# Reading a nanobody interface on an ArnR1-like domain

An asparagine sits in a loop just past the end of a helix, a polar side chain beside a patch of leucine and isoleucine. It marks the site studied here on an ArnR1-like winged helix-turn-helix domain-containing protein from a Candidatus Woesearchaeota archaeon. The binder is a nanobody. All structures and binding effects below are computed, and none is an experimental observation.

Target: MKEAFKATILEFLLKKNCIGGAHTPLDRVKSCIELHSKQDKKEFEQALDELVKENWVISASKRTGKGTDTHLSLNPRTLNQISEYLRTH

Starting nanobody: QVQLVESGGGLVQAGGSLRLSCAASGRTEGWIFMGWFRQAPGKEREFVAVVSVKSGRGDYAHSVKGRFTISRDNAKNTVYLQMNSLKPEDTAVYYCAVVRRLSGSRYGMYWGQGTQVTVSS

Computed backbone of the complex, before any changes:
Amino acid sequence: MKEAFKATILEFLLKKNCIGGAHTPLDRVKSCIELHSKQDKKEFEQALDELVKENWVISASKRTGKGTDTHLSLNPRTLNQISEYLRTH
Amino acid sequence: QVQLVESGGGLVQAGGSLRLSCAASGRTEGWIFMGWFRQAPGKEREFVAVVSVKSGRGDYAHSVKGRFTISRDNAKNTVYLQMNSLKPEDTAVYYCAVVRRLSGSRYGMYWGQGTQVTVSS
Repeated sequence: MKEAFKATILEFLLKKNCIGGAHTPLDRVKSCIELHSKQDKKEFEQALDELVKENWVISASKRTGKGTDTHLSLNPRTLNQISEYLRTH
Repeated sequence: QVQLVESGGGLVQAGGSLRLSCAASGRTEGWIFMGWFRQAPGKEREFVAVVSVKSGRGDYAHSVKGRFTISRDNAKNTVYLQMNSLKPEDTAVYYCAVVRRLSGSRYGMYWGQGTQVTVSS
């Protein structure tokens, strides 16, 4: 279910040190997680939507050298909740 | 086990400065972020500043940006919070925190016991 993708997204952002203003492109996150099926892509999007709604992940439109793109980072205000989630998952 | 010990708190007049230190001991491998949070009486604990151990990049709460600076002493696993232009609303117990990788896909956050900062007008 989407819980596995929630943990995977959070781990990716932690390993890449993406927090607050230090963010990474959504396309990079998707490619590194290697979503293979249409069901995986749907579950990934659902997991990401939940993380943003919970304020664990910041999703922002960012102007880059290639135009405007979605970028992700961990929300430092909720680091405690994120850490507790990953302690148990 | 990781132990975090804060120091440098105290009473200071508005406009003054303080430097908080957080010395870490115990297992230090796998540290990802180090940071500071604070809690005033009757309020939620709130984020103040964070720095990435690996990259040295960080972020600040909007209310302290430009006044507070987080830094690390690479030789001693110590994080500092330089607090300038202090205001009465900065009065709180300040907590050091570390986010650490425990194993593979597991992570944890560790807290110090806190140090009181009181800013009088």

Numbering is sequential along each chain, with no antibody scheme. Each variant carries one mutation in the binder and is compared with the running best, initially the starting nanobody.

## CDR3 and CDR1 against the helices

What does M109->L do in CDR3? Predicted affinity falls sharply. The methionine lies against the target's L79 and N80, whereas the leucine variant cannot be placed reliably on the target. Both side chains are hydrophobic, so the spot may need methionine's slender, flexible shape.

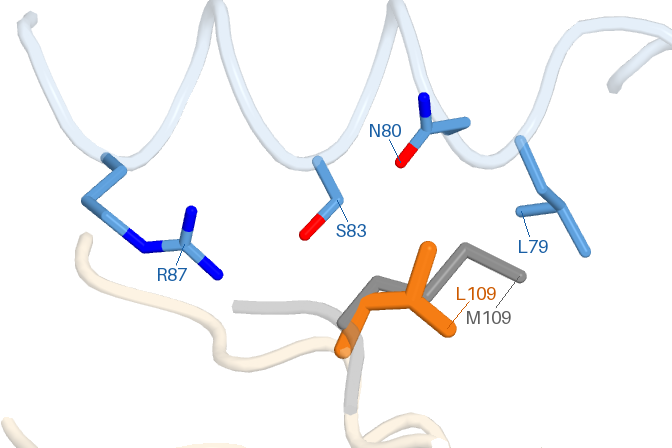
M109->L near target L79, N80, S83 and R87, with the old side chain gray, the new one orange and target residues blue. Only one of the repeated predictions is pictured each time, with dashes for its possible hydrogen bonds; the discussion ignores those that don't recur across predictions.

How does R106->D fare in the same loop? The predicted effect is strongly negative. The arginine only grazes the target's L86 and R87, yet with aspartate no dependable binding mode emerges. An acid may be unwelcome by the end of the target's last helix, where backbone carbonyls carry partial negative charge.

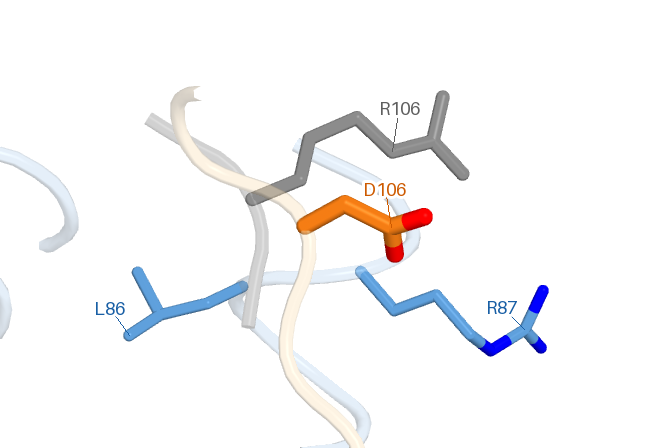
R106->D beside target L86 and R87.

What follows from F33->L in CDR1? It brings a large predicted loss. The phenylalanine rests on the target's L14, N17, I19 and L74, and with leucine the complex becomes uncertain. A smaller, nonaromatic side chain probably cannot span this mostly hydrophobic patch.

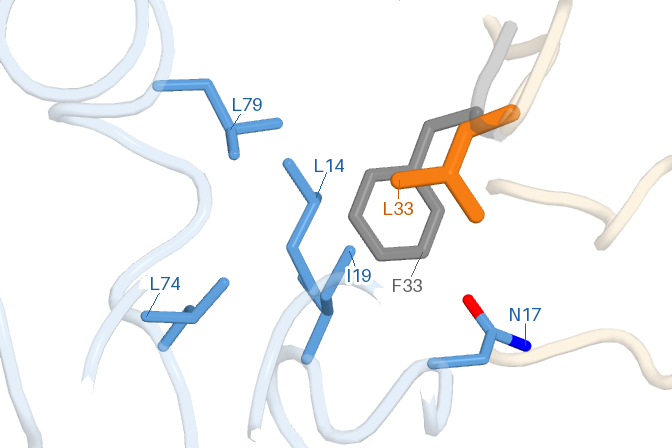
F33->L among target L14, N17, I19, L74 and L79.

What about G108->L, back in CDR3? This mutation is predicted to be very damaging. The glycine just brushes the target's S83 and R87, and the variant has no trustworthy placement. Leucine may crowd the helix or restrict a backbone shape that glycine allows.

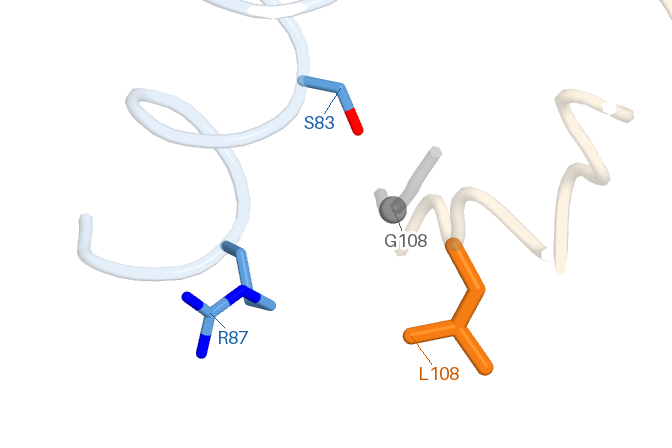
G108->L next to target S83 and R87.

How does the design respond to R101->Q in CDR3? Predicted affinity increases, and this variant becomes the running best. Neither side chain keeps steady contact with the target, and the binder's framework W111 even loses its hydrogen bond to target N80. The contacts do not explain the gain.

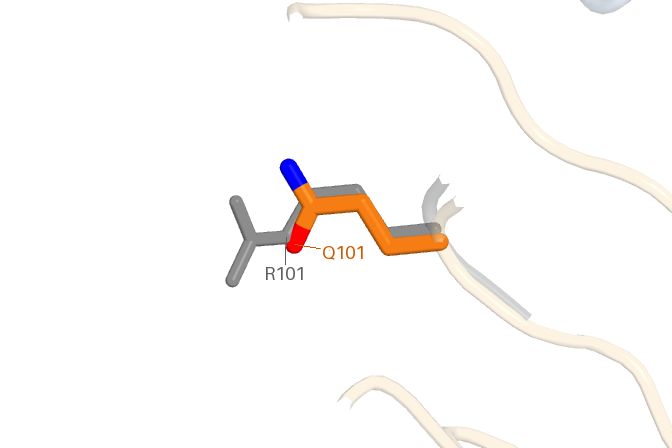
R101->Q, with no target residue near enough to draw.

## The central patch and its borders

What happens with S52->A in CDR2? Predicted affinity rises, so A52 joins Q101 in the running best. Alanine sits against the target's N17, as serine did. Elsewhere, the binder's S55 now meets N17 and its Y107 gains a hydrogen bond to target E11. Dropping a hydroxyl that made no hydrogen bond to the target may let the surfaces settle together.

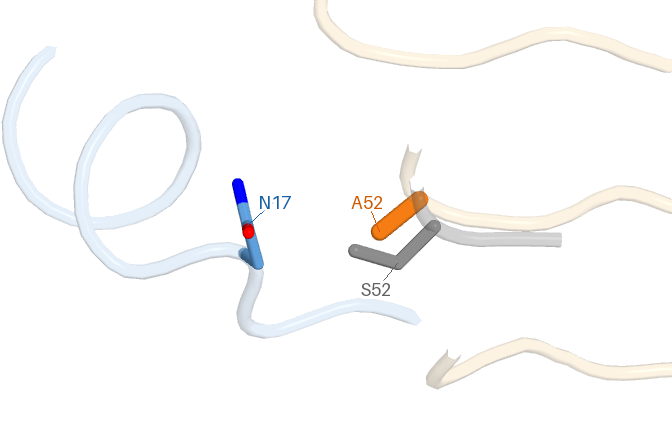
S52->A beside target N17.

What is the effect of Y107->T in CDR3? Predicted affinity decreases steeply. The tyrosine lies across the target's E11, L14 and L86, hydrogen bonds to E11, and pairs its backbone with those of L86 and R87. With threonine, no convincing complex is modelled. It keeps a hydroxyl but presumably lacks the reach and broad surface of the ring.

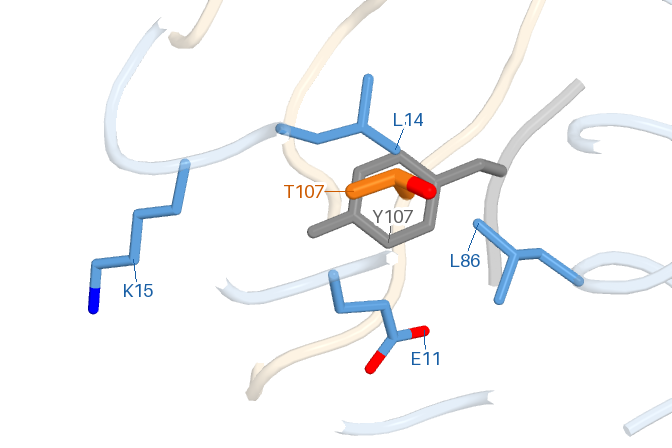
Y107->T among target E11, L14, K15 and L86.

Where does V50->Q in CDR2 lead? The result is a heavy predicted loss. Valine makes a hydrophobic contact with the target's I19, while the glutamine variant's position is unresolved. A longer, polar side chain is likely a poor match for this nonpolar spot.

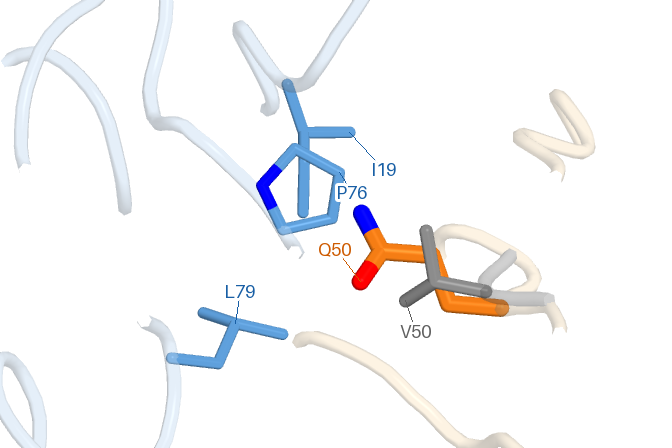
V50->Q laid onto the earlier design's pose, near target I19, P76 and L79.

How does F33->I play out in CDR1? The predicted effect is negative. In the running best, the ring reaches the target's L14, N17, I19, L74 and L79, but isoleucine keeps only L79. The binder also loses the S55 contact with target N17 and the Y107 hydrogen bond to target E11. Together with the leucine variant, this suggests that hydrophobicity alone cannot replace the ring.

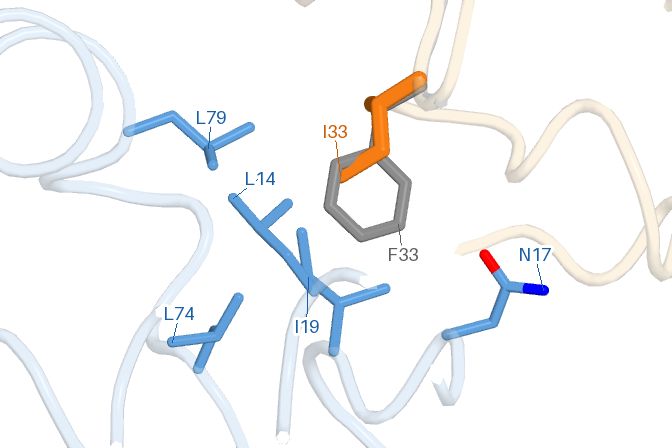
F33->I among target L14, N17, I19, L74 and L79.

## Around the first and last helices

What comes of R106->K in CDR3? It gives a predicted gain and is carried into the running best. Where arginine skimmed the target's L86 and R87, lysine lies against H89 and hydrogen bonds to its backbone. The charge is unchanged, so the benefit probably comes from a better fit to the end of the target chain.

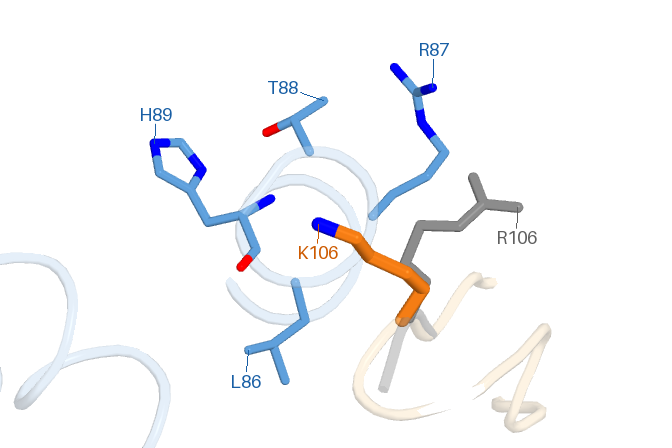
R106->K near target L86, R87, T88 and H89.

And S105->G, one position earlier? Predicted affinity drops a long way. Serine hydrogen bonds to the target's E11, which glycine hardly reaches. Losing that bond is a plausible cause, and glycine may also loosen the loop.

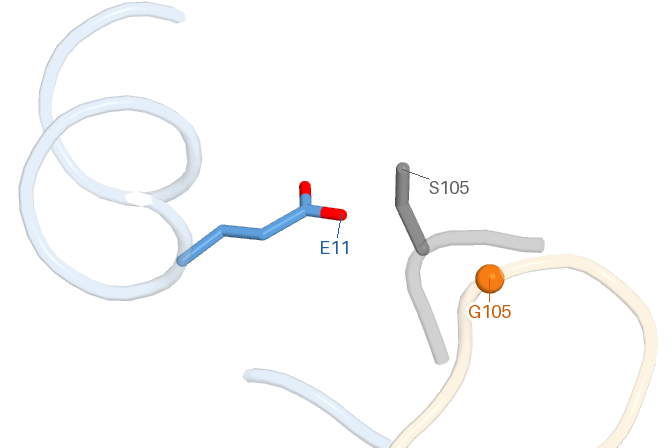
S105->G beside target E11.

What does I32->V change in CDR1? Predicted affinity decreases. Valine still touches the target's L14, as isoleucine does, but the binder's S105 and Y107 lose their hydrogen bonds to target E11, and its K106 no longer rests on H89. In this setting, the shorter side chain may alter how CDR3 is seated.

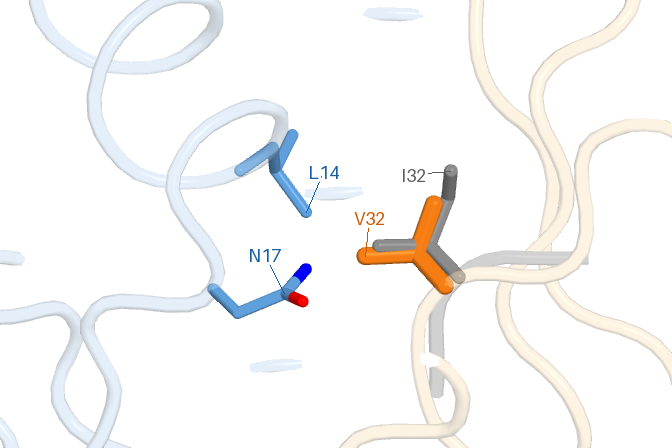
I32->V near target L14 and N17.

How is S103->R received in CDR3? It is predicted to be tolerated, with no clear change, and is not kept. Neither residue touches the target consistently, which may be why the added bulk and charge matter so little.

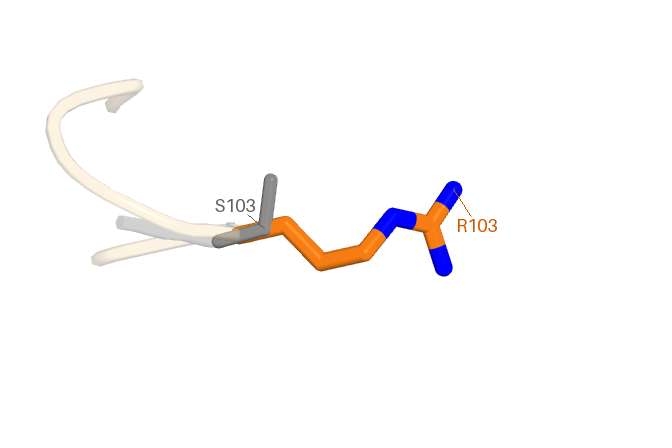
S103->R, with no target residue within drawing range.

What does G108->S bring to CDR3? The mutation is predicted to be damaging. Glycine lightly touches the target's S83, and serine brushes S83 and R87. Meanwhile the binder's K106 stops resting on target H89, and its Y107 loses the hydrogen bond to E11. With both serine and leucine disfavored, the loop seems to need glycine's small size or backbone freedom here.

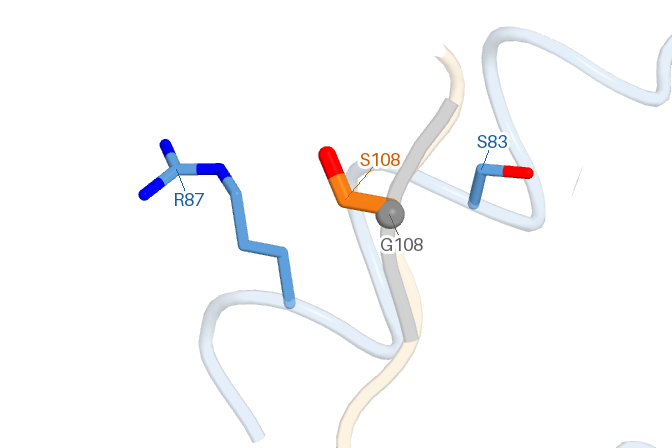
G108->S next to target S83 and R87.

## CDR2 and the rim of the site

What is the outcome of G58->P in CDR2? Predicted affinity falls markedly. Neither residue has a lasting target contact, and the binder's K106 loses its packing against target H89. That hardly explains so large an effect. Proline's rigid backbone may distort CDR2.

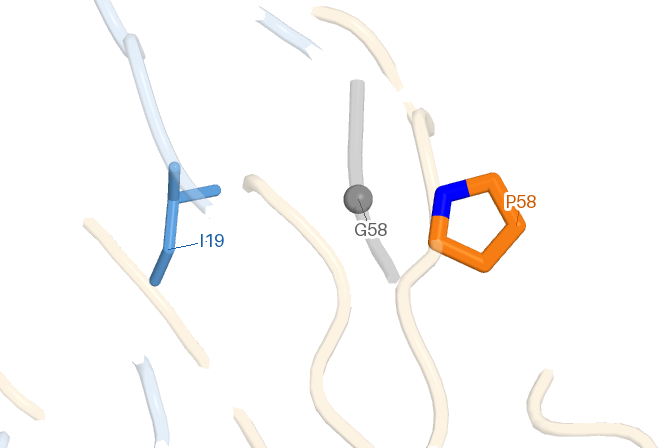
G58->P near target I19.

How does the neighboring R57->N turn out? It is predicted to be advantageous and enters the running best. Arginine rests on the target's A22. Asparagine keeps that contact, adds one with N17 and hydrogen bonds to the N17 backbone. The binder's S55 also gains a backbone hydrogen bond to N17, although its D59 loses one to the backbone of target G21. A short amide appears to suit this loop well enough to outweigh that loss.

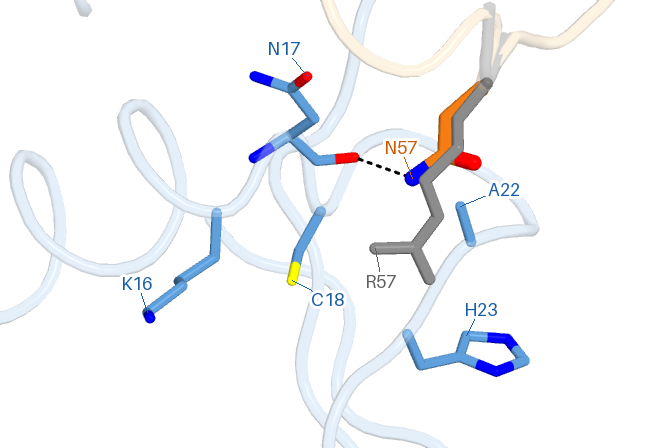
R57->N beside target K16, N17, C18, A22 and H23.

What does I32->V do now that the binder carries N57? Predicted affinity is about unchanged, and isoleucine stays. Either residue touches the target's L14. The binder's Y107 again loses its hydrogen bond to target E11, but this time S105 and K106 keep their contacts. The cost of valine seems to depend on the rest of the design.

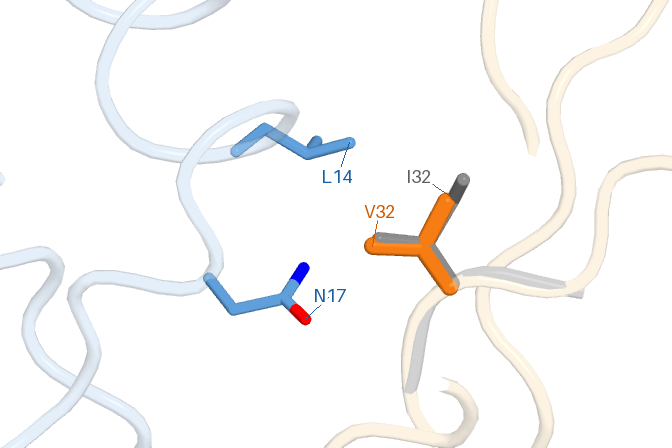
I32->V in the N57 background, near target L14 and N17.

What about S55->A in CDR2? The predicted effect is neutral, and serine is retained. Alanine still lies against the target's N17 but lacks serine's hydrogen bonds to it. The binder's F33 also loses contact with target L14, and its N57 with A22. The contacts do not explain why these losses cost so little.

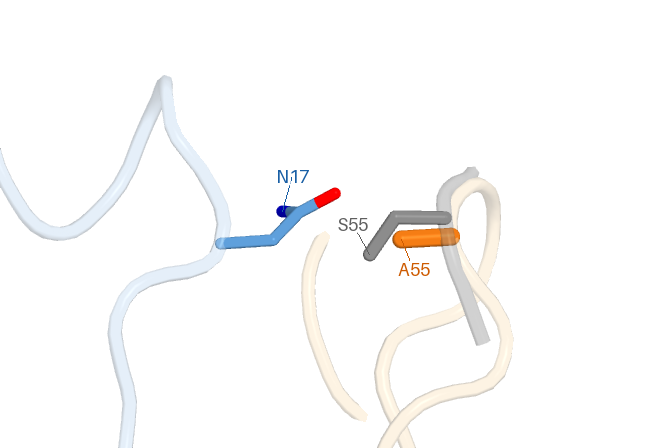
S55->A beside target N17.

What results from K106->Y in CDR3? Predicted affinity holds roughly level, so lysine remains. Tyrosine gives up the hydrogen bond to the backbone of target H89 and spreads over R87, T88 and H89. Broader packing may compensate, which suggests that this position does not need a positive charge.

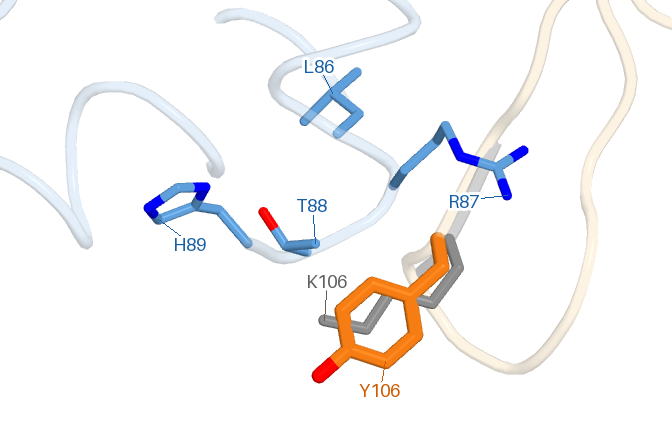
K106->Y near target L86, R87, T88 and H89.

## The whole interface

The best design overall carries S52->A/R57->N/R101->Q/R106->K. Its predicted affinity is far higher than that of the starting nanobody, and its interface is modelled with confidence.

Final nanobody: QVQLVESGGGLVQAGGSLRLSCAASGRTEGWIFMGWFRQAPGKEREFVAVVAVKSGNGDYAHSVKGRFTISRDNAKNTVYLQMNSLKPEDTAVYYCAVVRQLSGSKYGMYWGQGTQVTVSS

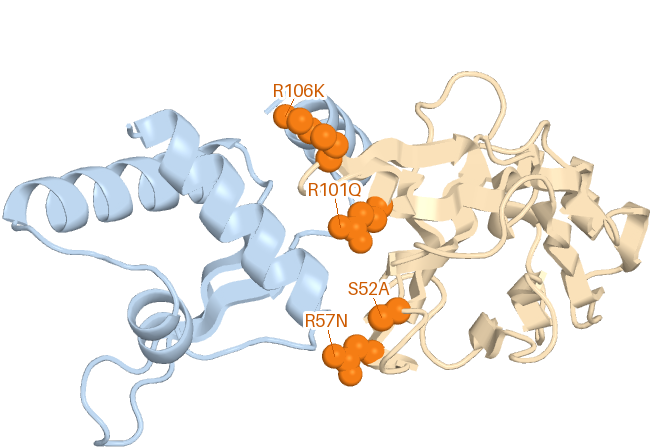
The final complex, with the target pale blue, the binder pale orange and the side chains that differ from the start as orange spheres.

The predictions favor aromatic residues at the core. The binder's F33 covers the target's patch of L14, I19, L74 and L79, and its Y107 bridges target E11, L14 and L86. Around them, they favor a compact hydrophobe at binder position 50 against target I19, and methionine at 109 against L79 and N80. Isoleucine is the safer choice at 32, against target L14. The binder's F47, V99 and W111 also contact the target but were never varied.

At the polar edges, the predictions favor serine at binder position 105 for target E11, and alanine at 52 with asparagine at 57 around target N17. Position 55 accepts serine or alanine. Lysine or tyrosine at 106 suits the target's H89 end, and away from the target, glutamine is preferred to arginine at 101.

The changes to avoid in the binder, by these predictions, are replacing either core ring with a smaller side chain, glutamine at 50, leucine at 109, aspartate at 106 and glycine at 105. The glycines at 58 and 108 are best left in place, even though they make little or no contact with the target.